# Tuning a minibinder against a 16S rRNA methyltransferase

The surface this 77-residue minibinder covers is made largely of loops, with exposed methionines, a valine and an aromatic patch set among polar side chains. It belongs to 16S rRNA (uracil(1498)-N(3))-methyltransferase from Bacteroidota, and the binder meets it mainly with its second and third helices. All structures and outcomes here are computed, not measured.

Target sequence: MELFFHPELINGICELGENESRHIRVLRKKPGDIIVLTDGMGHRAECVIEEAGPKKCMVYVQKTESIERPVPQLILAVSPLKNPDRFEWLIEKCTESGVGTIVPLVCERTEAMLKKTDRLQRIIQAATIQSLQYFMPVLNQPVRFEDFLSWFPVGNKLIAWCEDASKTPILSALKDGSDAIILIGPEGDFTEAEFNMAVQAGYHAISLGPNRLRTETAAVLAAHAFYLMNRK

Starting binder: MKEELEKMLEEMKKEAEDEEDKTKVHYFKQWMYQSLYFNPDSEMTEEGKKILRKQAEAMFEKFQEYKKEKRKKKKKK

## 1. F38I

With F38I, predicted binding improves over the starting design. At the end of helix 2, isoleucine keeps phenylalanine's contacts with target Ile75 and Phe152, but trades Gln73 and Asp179 for Thr101. Next door, binder Asn39 gains a hydrogen bond to the backbone of target Trp151. Other contacts are lost, so the source of the gain is unclear. The swap is carried forward.

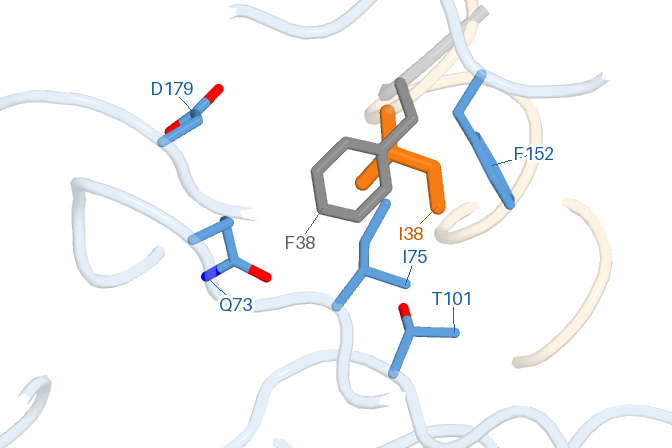
F38I, with the old side chain gray, the new one orange, and target residues including Ile75, Thr101 and Phe152 blue. The close-ups each come from a single predicted structure, whose polar contacts are dashed; the text goes by what most predictions agree on, which may be fewer bonds.

## 2. Q30M

Introducing Q30M leaves predicted affinity about unchanged. Binder Gln30, in helix 2, rests against target Met41 and Met136 and hydrogen-bonds to the latter's backbone. Methionine loses that bond, keeps both neighbors and adds Gly40, so nonpolar contact may compensate. Gln30 stays.

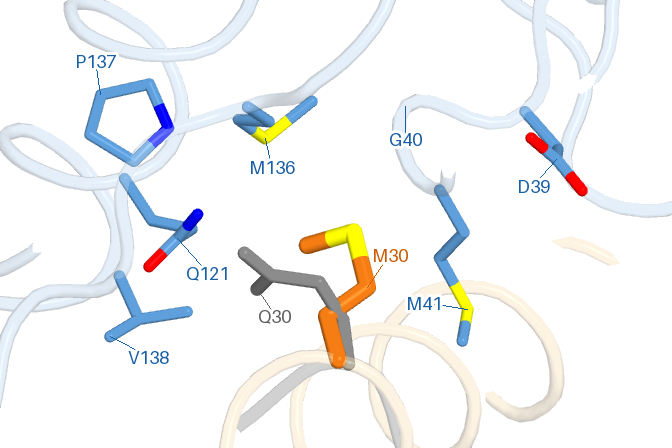
Q30M beside target Gly40, Met41 and Met136.

## 3. Y27H, W31N, Y37W

The model suggests that Y27H, W31N and Y37W leave affinity far lower than before. Along helix 2, His27 loses tyrosine's contacts with target Gln125 and Met136. Asn31 only grazes target Val138 and Asn140, which tryptophan engages, and Trp37 finds no lasting partner in place of target Arg69.

The binder also moves, and its Gln34 loses hydrogen bonds. Shrinking two interface aromatics plausibly removes support, but no swap can be blamed individually. None is kept.

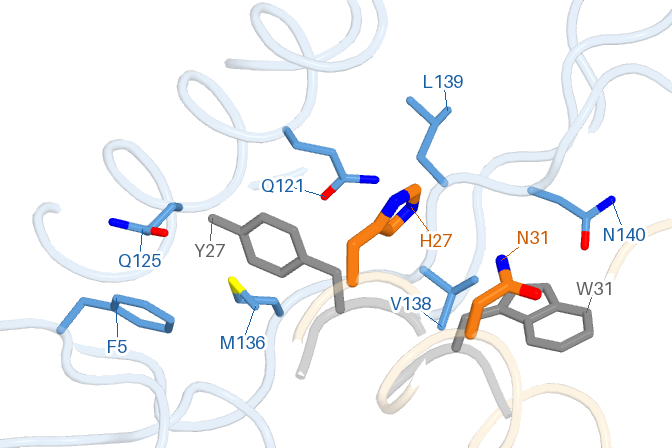
Y27H and W31N near target Gln125, Met136, Val138 and Asn140.

## 4. Y27L, M59F, K62R

Once Y27L, M59F and K62R are introduced, the modelled interaction stays about as strong. Binder Leu27 retains target Gln121 but gives up Gln125 and Met136. On helix 3, Phe59 still leans on target Gln141, while Arg62 keeps lysine's hydrogen bond there and adds others to Thr117 and the Leu114 backbone. Gains and losses may cancel, and the variant is set aside.

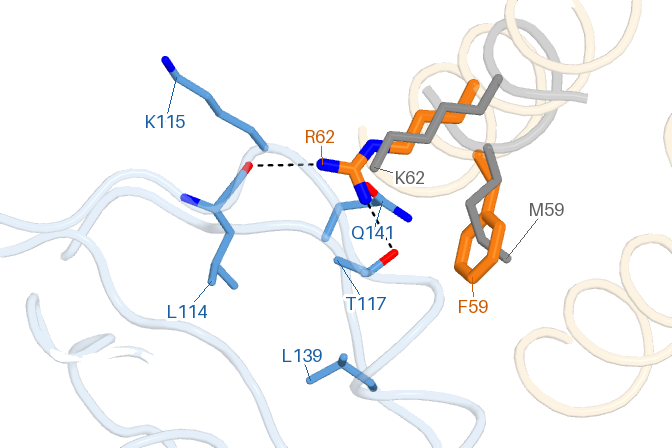
K62R and M59F with target Leu114, Thr117 and Gln141.

## 5. M59A

The way I read the prediction, M59A is a loss for binding. Methionine on helix 3 lies against target Gln141, which alanine scarcely reaches. The binder settles differently, and its Gln34 loses hydrogen bonds to target Arg69 and Gln73. Since phenylalanine is tolerated in variant 4, I infer that bulk here helps seat the binder. Met59 stays.

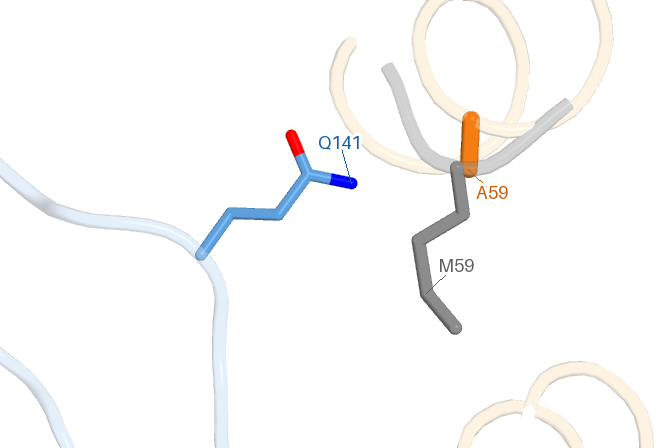
M59A opposite target Gln141.

## 6. Y33H, Y37R, I51V

Together, Y33H, Y37R and I51V are likely a wash for predicted binding. Each keeps its predecessor's target partners: His33 touches Met41, Arg37 touches Arg69 despite their shared charge, and Val51 touches Asp147 and Trp151. That preserved packing may be why little changes. The best design so far still carries only F38I.

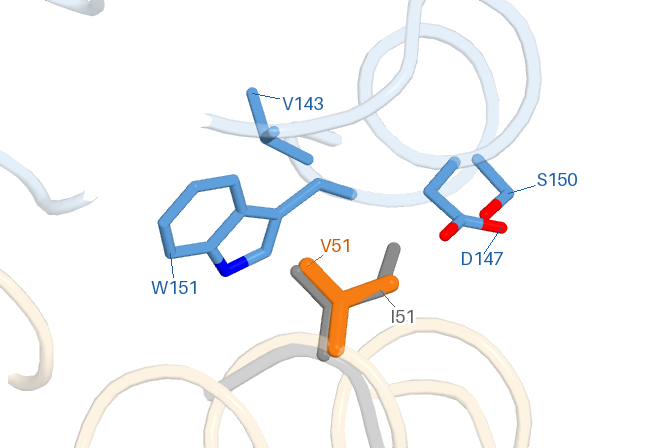
I51V beside target Asp147 and Trp151.

## 7. Q30R, I51K, K62E

With Q30R, I51K and K62E, predicted binding deteriorates versus the best design so far. Locally, little looks amiss: binder Arg30 adds a hydrogen bond to target Gln121, Lys51 bonds to target Ser150 and the Asp147 backbone, and Glu62 still bonds to target Gln141.

However, binder His26 and Tyr27 lose their bonds to the target's Pro7 backbone and Gln125, respectively. The new charges may disturb the wider fit, though their effects cannot be separated. All three swaps are dropped.

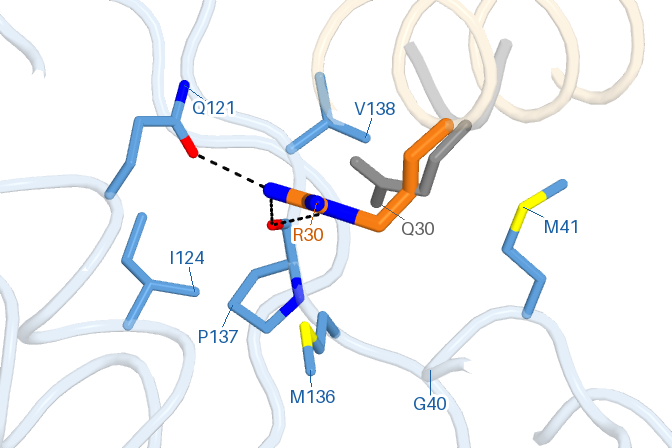
Q30R among target Met41, Gln121, Met136 and Pro137.

## 8. W31F, Y37R, G48Q

Introducing W31F, Y37R and G48Q increases predicted affinity. Binder Phe31 keeps tryptophan's contact with target Val138 but cannot hydrogen-bond to Asn140, and Arg37 replaces tyrosine against target Arg69. On helix 3, where glycine hardly meets the target, Gln48 bonds to the Ser150 backbone and lies against Trp151.

Filling that gap is a tempting explanation, but G48Q is not tested alone. All three swaps join F38I in the best design so far.

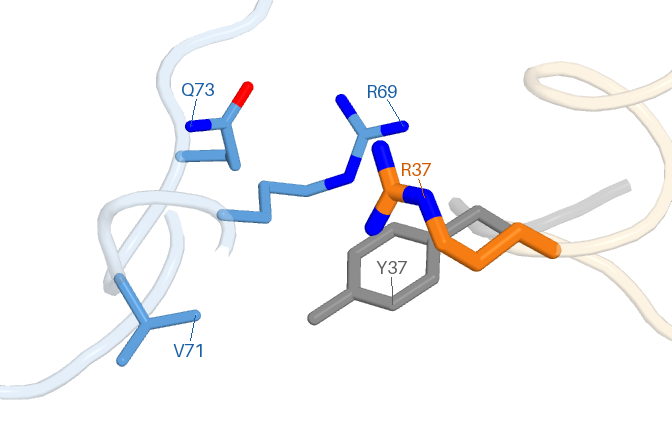
Y37R near target Arg69, Val71 and Gln73.

## 9. E19Y

The model suggests that E19Y leaves affinity about where it was. Binder Glu19, in helix 2, only skims the target. Tyrosine spreads across target His6, Pro7, Leu16 and Gly17, and hydrogen-bonds to Glu20 and the Phe5 backbone. The contacts do not explain why this brings no gain. Glu19 stays.

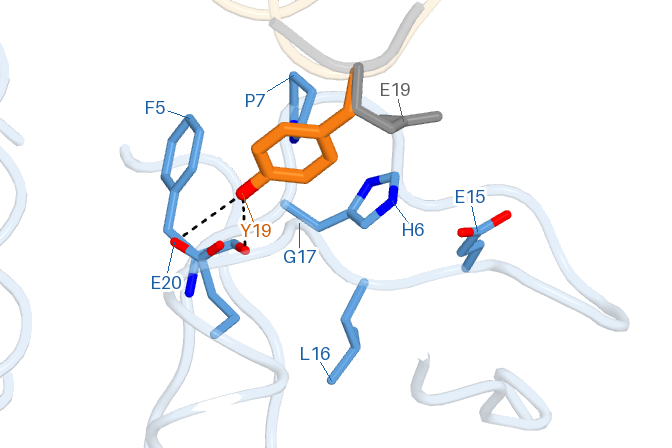
E19Y with target Phe5, His6, Pro7 and Glu20.

## 10. I38Y

Once I38Y is introduced, the computed binding strength persists largely unaltered. By now, binder Ile38 contacts only target Phe152, and tyrosine adds Ile75 and Val154. Meanwhile, binder Gln55 loses its bond to the backbone of target Pro142, perhaps offsetting the extra packing. A ring evidently fits here, but Ile38 is retained.

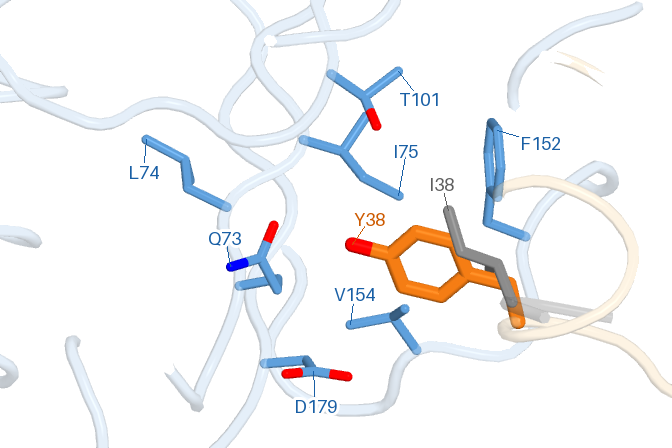
I38Y beside target Ile75, Phe152 and Val154.

## 11. Q48S

As I see it, Q48S is a non-event for predicted binding. Serine gives up glutamine's packing against target Trp151, but keeps the Ser150 backbone bond and adds one to the Trp151 backbone. A short hydrogen-bond donor seems to serve as well as a long one. Gln48 stays.

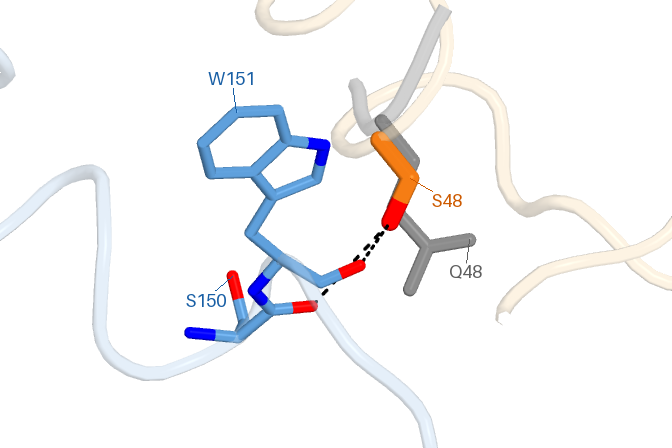
Q48S next to target Ser150 and Trp151.

## 12. Q30M

On the updated design, Q30M is likely a wash, going by the prediction. Methionine forfeits glutamine's bonds to the backbone of target Met136 and Pro137, yet still nestles against Met41, Met136 and Val138. As in variant 2, a good fit to this nonpolar patch seems sufficient. The swap is not kept.

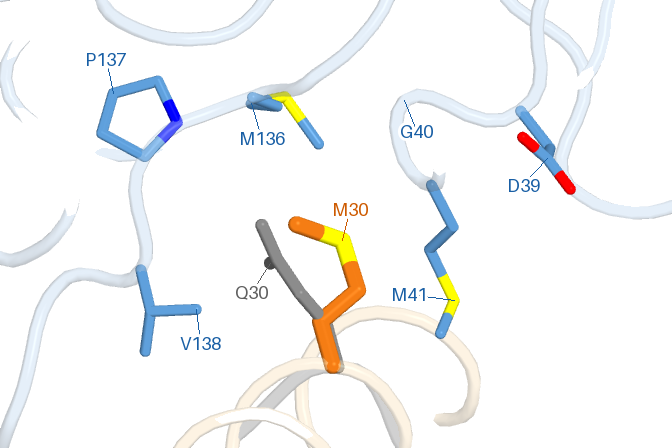
Q30M among target Met41, Met136, Pro137 and Val138.

## 13. Q34N

With Q34N, predicted binding holds steady. The shorter amide on helix 2 keeps the hydrogen bond to target Thr101 and the contact with Val138, but no longer bonds to Arg69 or the Gly100 backbone. Those lost bonds may contribute little overall, since water can also satisfy such groups. Gln34 stays.

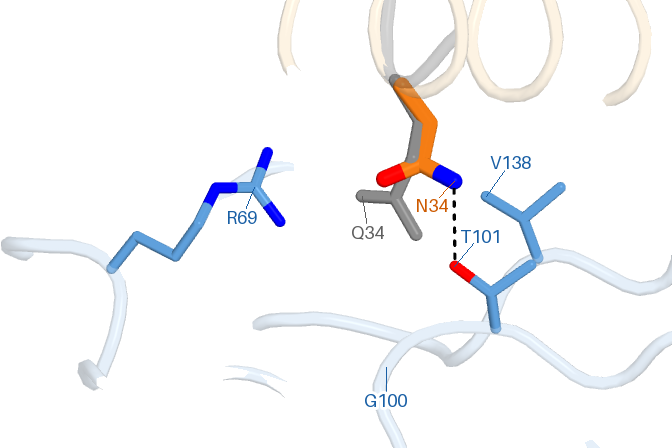
Q34N with target Arg69, Gly100, Thr101 and Val138.

## 14. R37I

Introducing R37I leaves expected affinity essentially unchanged. Isoleucine removes a positive charge beside target Arg69, but also loses most of the contact with it. Either the effects cancel or this helix 2 position contributes little. Arg37 stays.

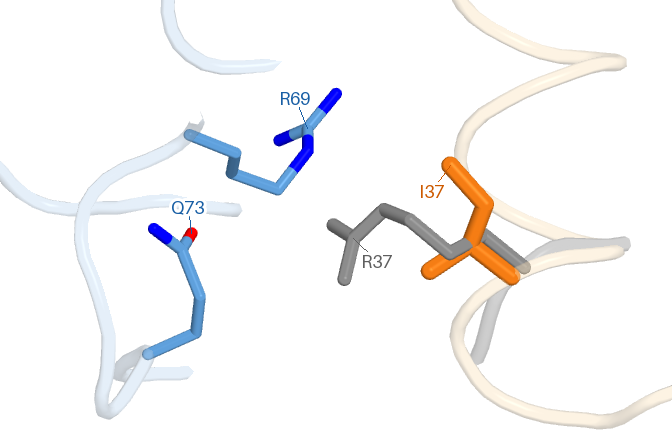
R37I near target Arg69 and Gln73.

## 15. Q30D, Q48S, L52F

The model suggests that Q30D, Q48S and L52F leave affinity far lower. Binder Asp30 keeps only target Met41, losing Met136, Pro137 and Val138, while binder Tyr33 comes away from Met41. Ser48 still bonds to the target backbone, and Phe52, like leucine, merely brushes target Trp151.

Q48S is neutral alone, so I suspect the short, charged aspartate on a nonpolar patch, though L52F cannot be cleared. The variant is discarded.

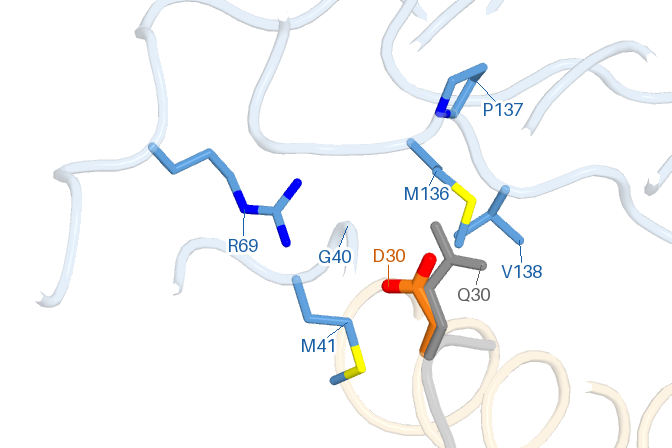
Q30D beside target Met41, Met136, Pro137 and Val138.

## The final design

The overall best is variant 8, which carries W31F, Y37R, F38I and G48Q. It is predicted to bind better than the start, and its interface is modelled with confidence.

Final binder: MKEELEKMLEEMKKEAEDEEDKTKVHYFKQFMYQSLRINPDSEMTEEQKKILRKQAEAMFEKFQEYKKEKRKKKKKK

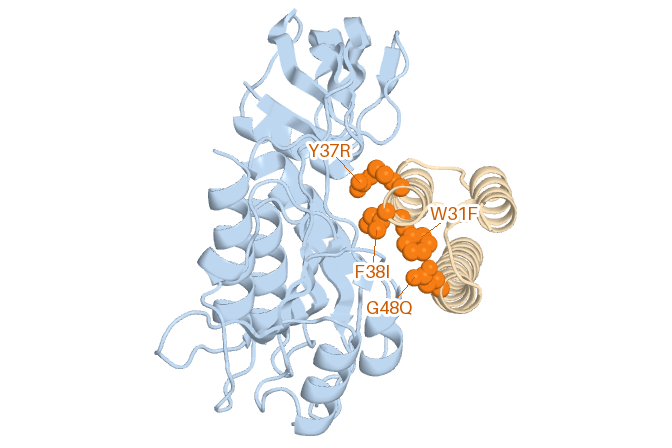
The final complex, with the target pale blue, the binder pale orange and the changed side chains as orange spheres.

## What this target wants

The predictions favor a helix 2 that covers target Met41, Met136 and Val138. That means glutamine or methionine at binder position 30, an aromatic ring at 31, and an amide at 34 that reaches target Thr101. Isoleucine or tyrosine at 38 suits target Phe152. Binder His26 and the salt bridge from Lys24 to target Asp118 also feature in the interface, but are untested. Positions 19 and 37 look more forgiving.

On helix 3, the predictions favor a hydrogen-bond donor at 48 facing the backbone of target Ser150, a nonpolar residue at 51 against Trp151, and a sizable side chain at 59 against Gln141.

They disfavor alanine at 59. With less certainty, because the swaps come in groups, they also argue against charge at 30 and against smaller polar residues at both 27 and 31. Keeping the binder seated on the nonpolar patches appears to matter more than collecting extra hydrogen bonds.